# A minibinder against a DUF1798 family protein

The starting design is a 74-residue minibinder that rests two helices and two loops against a DUF1798 family protein from Bacillaceae. All structures and changes in binding described here are computed, not measured.

Target sequence: MTENHQLMEYTTKLLEAVEYALDTFYKVKESGVDKDFYEIVRPFANQIKELNDKWKEMATEWVQKSKPDYLNKIQINTAADHIEIISIQAFFTQTSKKRFLDSAKSVKYILQTLLDALKNETK

Starting binder sequence: SRQAVEDAAEEVAELIKFLKPRADPKKVQGFIDRFEAILAAAGKESYDTTEAKLASLELDLIRALIAVPDKDNN

A model of the two together, with the target as the first chain:
Amino acid sequence: MTENHQLMEYTTKLLEAVEYALDTFYKVKESGVDKDFYEIVRPFANQIKELNDKWKEMATEWVQKSKPDYLNKIQINTAADHIEIISIQAFFTQTSKKRFLDSAKSVKYILQTLLDALKNETK
Amino acid sequence: SRQAVEDAAEEVAELIKFLKPRADPKKVQGFIDRFEAILAAAGKESYDTTEAKLASLELDLIRALIAVPDKDNN
Repeated sequence: MTENHQLMEYTTKLLEAVEYALDTFYKVKESGVDKDFYEIVRPFANQIKELNDKWKEMATEWVQKSKPDYLNKIQINTAADHIEIISIQAFFTQTSKKRFLDSAKSVKYILQTLLDALKNETK
Repeated sequence: SRQAVEDAAEEVAELIKFLKPRADPKKVQGFIDRFEAILAAAGKESYDTTEAKLASLELDLIRALIAVPDKDNN
């Protein structure tokens, strides 16, 4: 119960981070100005990496124990990799819109799927 | 596909370009050497194999960017 609550918390925080990254991506494209690497990009990426690494560990363990038909370890690993990429790529004008949006959509789907499953688990 | 390989190679090149002024030149040269080796082998390997190698390199470049130390030289 406490472990699943922590996984829910981390999944929610990562969803919020992806939404922030999406909002930032649009603002960067509109402004045409990259965000400062040392003041903005790296602190954000470091914060996200800490959450993401722990999330990946907990989500992988949950999938191994629960064995859902709709979510597997490969999808968890893929989402974690894309989250790392998003945490950097959101801040630069040169980032491809199509590639970024497709990646963010895929990540959001996986995160929301996990979050819904955790919310629906038996009390 | 061929297009997926070209897209991945372009992104790797952009990440190397971005990392170059921010990281140890020896580390950057290591990434460049690895990138060139992947491209040199591409004609002898499937598009899927080449794309997988480029995706792995892309992720390693992202991790190197995250690990860049604070701007020193106070």

On the binder's helix 3, I62, L65 and I66 cover a nonpolar patch formed by target F37, A45, I85 and I88. Salt bridges surround it: binder E11 and E58 pair with target R99, and binder R63 with target D81 and E84. Helix 1 sets F18 against target F37 and F92, while the binder's C-terminal loop runs past target Y38 and R42. Each step is compared with the current lead, the best design up to that point.

## Helix 3 and the loop beyond it

In complex with the target, the L59→K variant is predicted to lose affinity. The leucine, on helix 3, lies against target D81 and E84. Lysine might seem a natural partner for these acids, but the variant cannot be placed reliably, so nearby opposite charge is apparently not enough. Leucine stays.

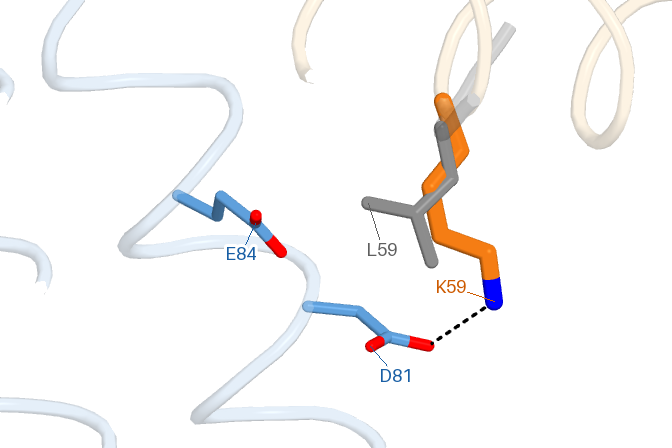
L59→K beside target D81 and E84, with the old side chain gray, the new one orange and target residues blue. The close-ups each come from a single predicted structure, whose polar contacts are dashed; some don't hold up in repeat predictions, and the text doesn't count them.

Carrying V68→W in its C-terminal loop, the binder is expected to attach about as firmly as before. Tryptophan preserves the backbone hydrogen bond to target R42 but gives up valine's packing against target F37 and Y38, and binder R22 also leaves target F37. The larger side chain brings no evident benefit, and valine is retained.

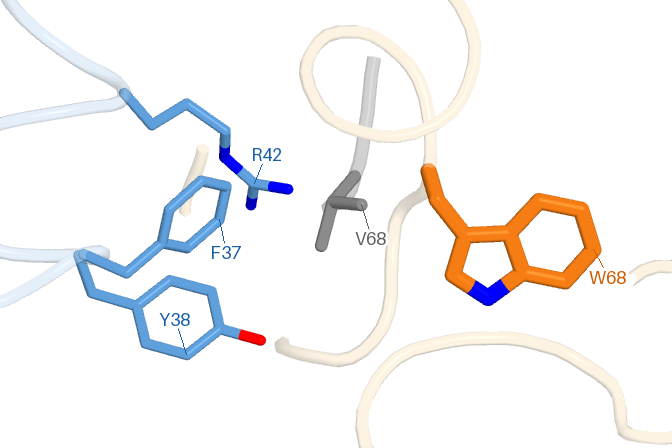
V68→W with target F37, Y38 and R42.

For I62→Q on helix 3, the predicted outcome is a loss of affinity. Isoleucine nestles against target I85 and I88, whereas the glutamine variant has no dependable bound structure. A polar amide is probably a poor match for these hydrocarbon side chains, and the substitution is dropped.

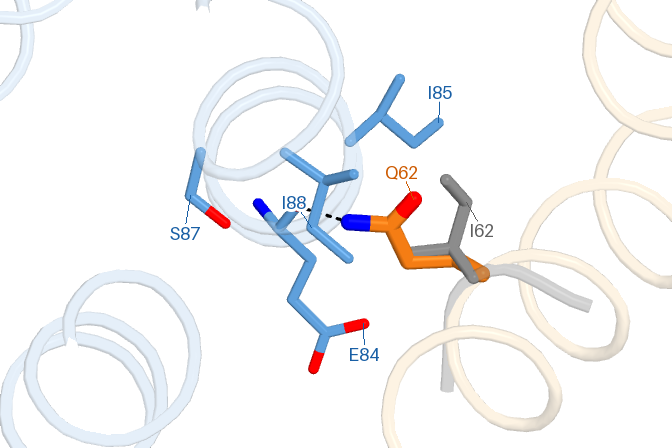
I62→Q with target E84, I85, S87 and I88.

The L59→F variant underperforms the current lead in predicted binding. Where leucine fits against target D81 and E84, phenylalanine yields no trustworthy arrangement. Its broad, nonpolar ring may sit badly beside the carboxylates. The starting design remains the lead.

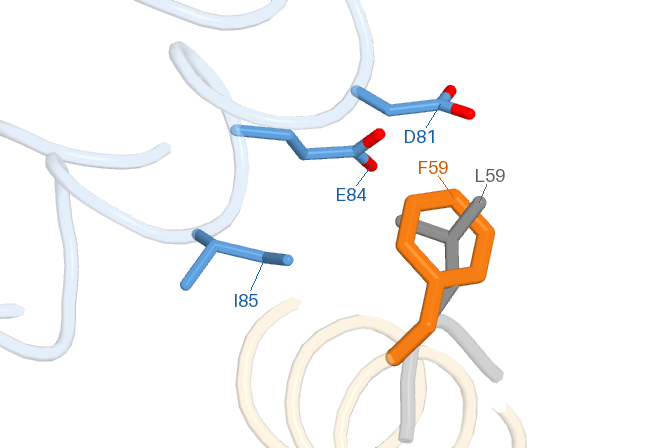
L59→F with target D81, E84 and I85.

## Polar positions on helices 1 and 3

With E10→R on helix 1, the computed affinity appears higher than the current lead's. Glutamate has no lasting contact with the target, while arginine donates a hydrogen bond to the backbone of target Q94. Its greater reach and donor groups plausibly account for the gain. R10 is carried forward.

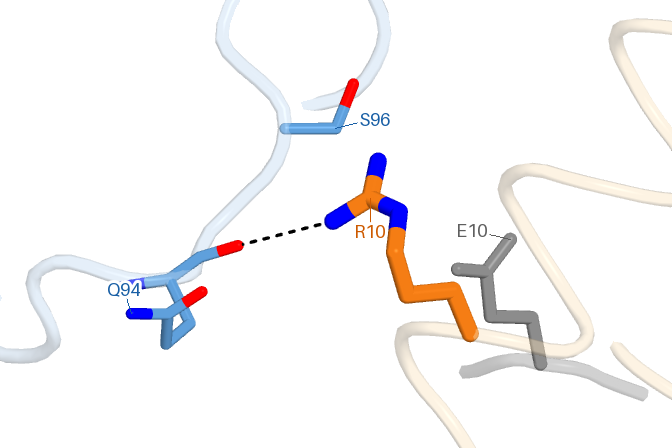
E10→R with target Q94 and S96.

R63→N, on helix 3, is modelled as an affinity-reducing substitution. Arginine forms salt bridges with target D81 and E84; the shorter, neutral asparagine offers only a hydrogen bond to the latter. Charge pairing seems to matter here, despite the nearby positive charge of target K49, and arginine stays.

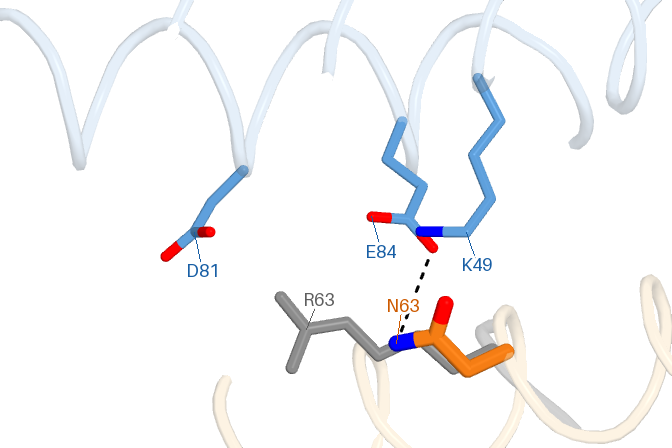
R63→N with target K49, D81 and E84.

## Around the target's aromatic loops

With F18→V on helix 1, the binder is expected to attach far more firmly. Valine touches target F37 and F92, just as phenylalanine does. Elsewhere, binder D7, L15 and R22 gain packing against target S96, Q89 and Y38 respectively, while binder L59 loses touch with target E84. The smaller side chain may let the whole helix settle closer. V18 joins the lead.

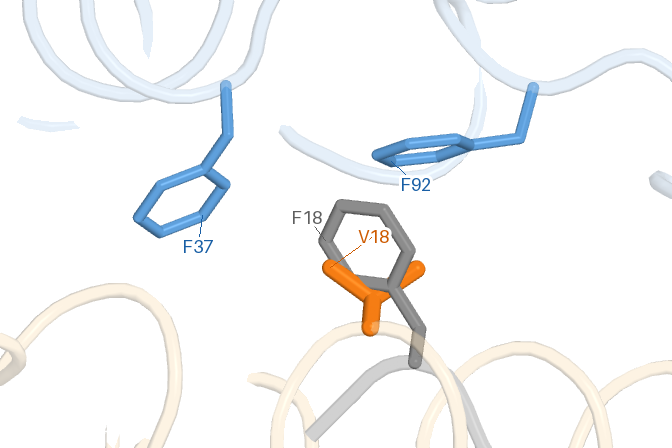
F18→V with target F37 and F92.

For P69→Q in the C-terminal loop, the prediction is a loss of affinity. Both residues merely graze target Y38 and R42, so the contacts do not explain the difference. Proline, which may help by restraining the loop, is kept.

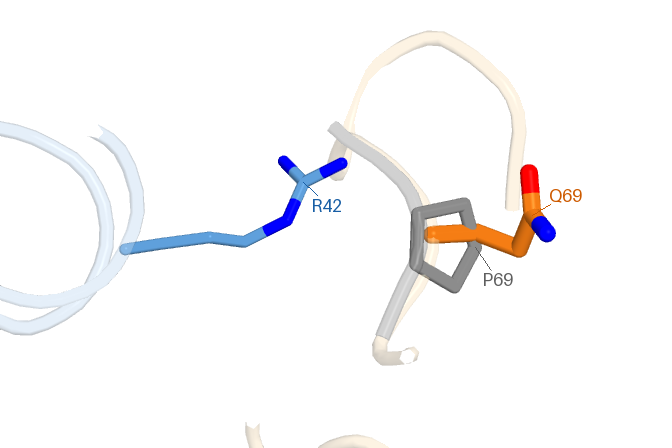
P69→Q with target R42.

The L65→D variant falls far short of the current lead in predicted binding. This helix 3 leucine packs against target F37 and I88, and with aspartate no convincing complex emerges. Burying a carboxylate there would probably strip it of water without supplying a partner. Leucine remains.

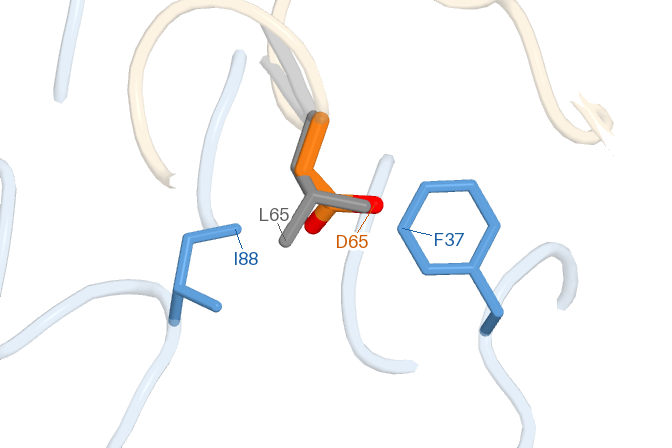
L65→D with target F37 and I88, the variant overlaid on the earlier design's pose.

## The packing faces of the helices

With A8→V on helix 1, the modelled affinity appears higher. Alanine scarcely reaches target R99, whereas valine packs against it. The added bulk seems to outweigh the loss of binder V18's contact with target F37 and of a salt bridge between binder E51 and target R99. V8 is adopted.

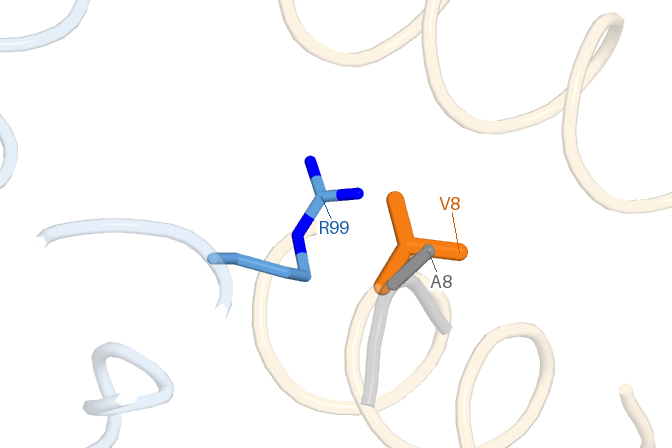
A8→V with target R99.

Together, L15→I + R63→Q + L65→F are predicted to reduce affinity sharply. In the current lead, L15 on helix 1 touches target Q89, binder R63 pairs with target D81 and E84, and binder L65 rests on target F37 and I88. The variant has no reliable placement. Lost charge pairing and crowding are both plausible causes, but no single substitution can be blamed, and none is kept.

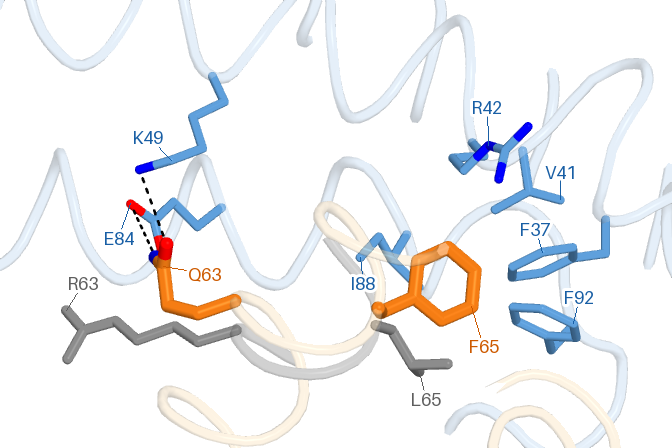
L65→F and R63→Q with target F37, V41, R42, K49, E84, I88 and F92.

## The C-terminal loop and the helical contacts

Carrying D70→P, the binder is expected to hold the target more firmly. This loop position trades a salt bridge with target R42 for packing against the same residue. Backbone hydrogen bonds also form between binder I66 and target N46, and between binder P69 and target R42, suggesting that proline steadies a well-fitting loop shape. P70 enters the lead.

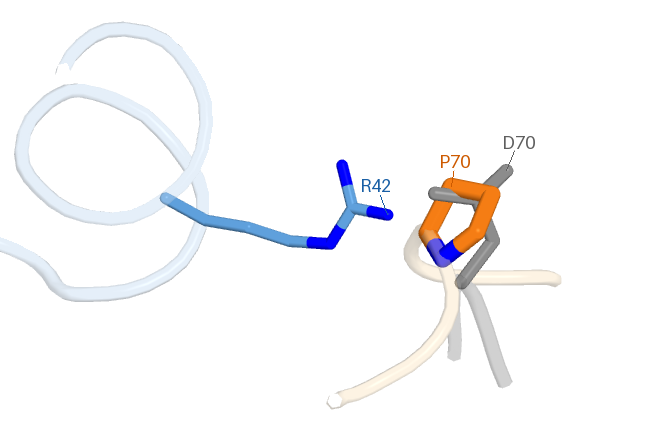
D70→P with target R42.

For L59→H, the predicted outcome is essentially unchanged affinity. Histidine keeps the packing that leucine now makes against target D81 and I85, and adds a hydrogen bond to target E84, though binder R63 stops packing on that acid. A compact polar ring may suit this site better than lysine or phenylalanine, although those were tried in an earlier lead. Leucine stays.

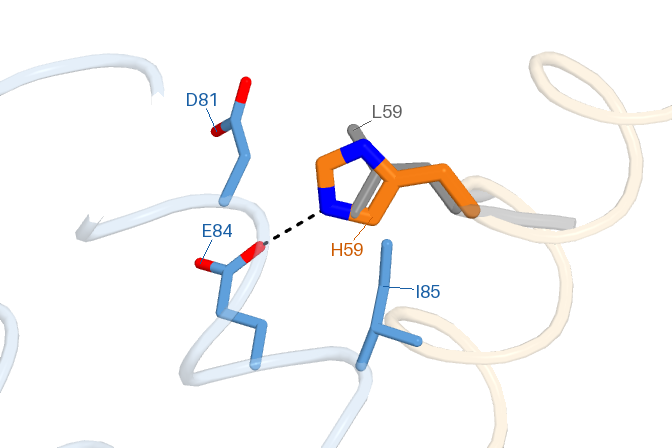
L59→H with target D81, E84 and I85.

The set E14→N + I62→V + D72→P outperforms the current lead in computed binding. On helix 1, N14 maintains packing against target Q94 while removing a negative charge near target D34. Binder V62 still meets target E84, I85 and I88 but no longer reaches target Q89. In the loop, P72 brushes target Y38, where aspartate has no stable contact. Reduced repulsion or a stiffer loop could contribute, but the effects cannot be separated. All three are carried forward.

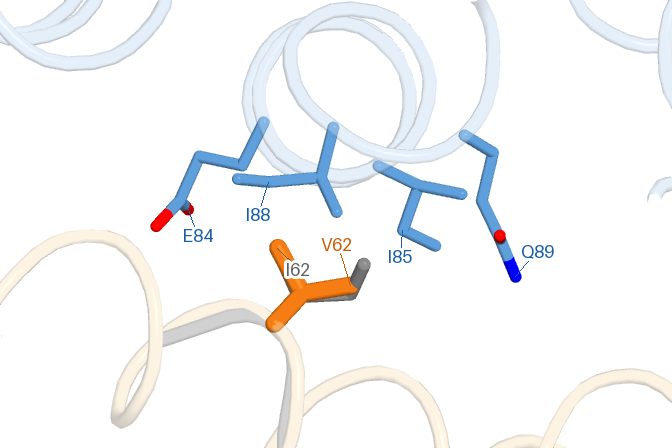
I62→V with target E84, I85, I88 and Q89.

With K71→L in the loop, the modelled affinity seems about the same. Either side chain packs against target Y38, suggesting that this contact relies on hydrocarbon more than charge. The backbone hydrogen bond between binder P69 and target R42 is lost, and lysine is retained.

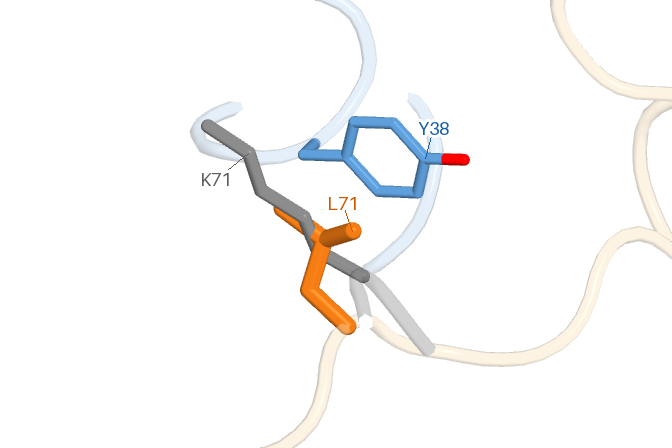
K71→L with target Y38.

E58→T, on helix 3, is predicted to be roughly affinity-neutral. Glutamate makes a hydrogen bond to target Q89 and a salt bridge with target R99; threonine only skims the former. Binder E11 picks up a hydrogen bond to target Q89, perhaps compensating, while binder D7 loses one to target S96. Glutamate stays.

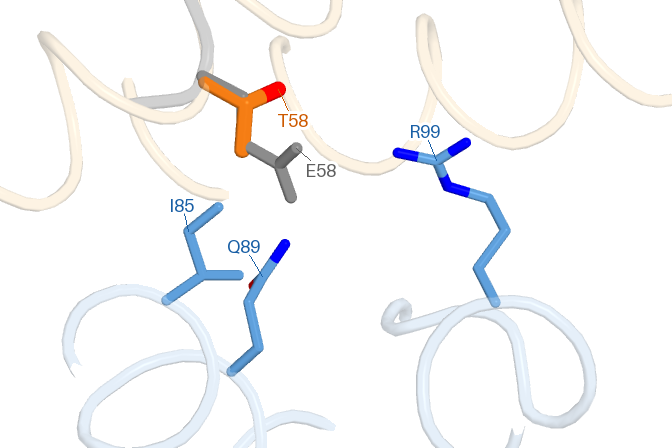
E58→T with target I85, Q89 and R99.

## The interface as a whole

The best design carries A8→V + E10→R + E14→N + F18→V + I62→V + D70→P + D72→P. It is predicted to bind far better than the start, and its interface is modelled with confidence.

Final binder sequence: SRQAVEDVAREVANLIKVLKPRADPKKVQGFIDRFEAILAAAGKESYDTTEAKLASLELDLVRALIAVPPKPNN

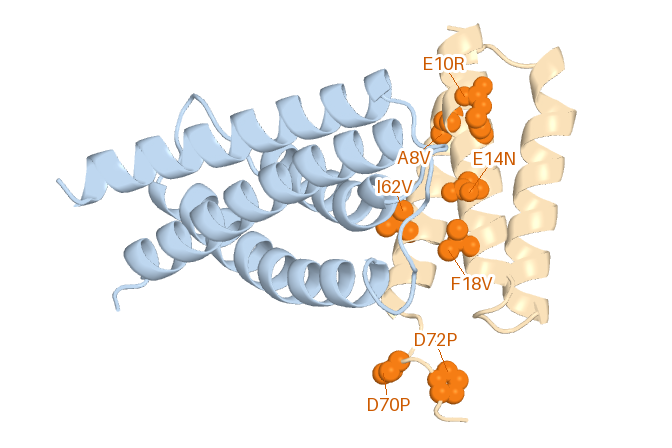
The final complex, with the target pale blue, the binder pale orange and side chains that differ from the start as orange spheres.

The predictions favor an aliphatic core on helix 3, with binder positions 62, 65 and 66 covering target F37, I85 and I88. Beside it, they favor arginine at binder position 63 to pair with target D81 and E84, and leucine or histidine at binder position 59.

On helix 1, they prefer valine at 18 near the target's aromatic rings, valine at 8 against target R99, and arginine at 10 beside target Q94, with binder E11 supplying a salt bridge to target R99. In the C-terminal loop, prolines at 69 and 70 are favored alongside target R42. Binder positions 58, 68 and 71 each tolerate the one alternative tried.

On the binder, the predictions argue against glutamine at 62 or 69, negative charge at 65, loss of the positive charge at 63, lysine or phenylalanine at 59, and a ring as bulky as phenylalanine at 18.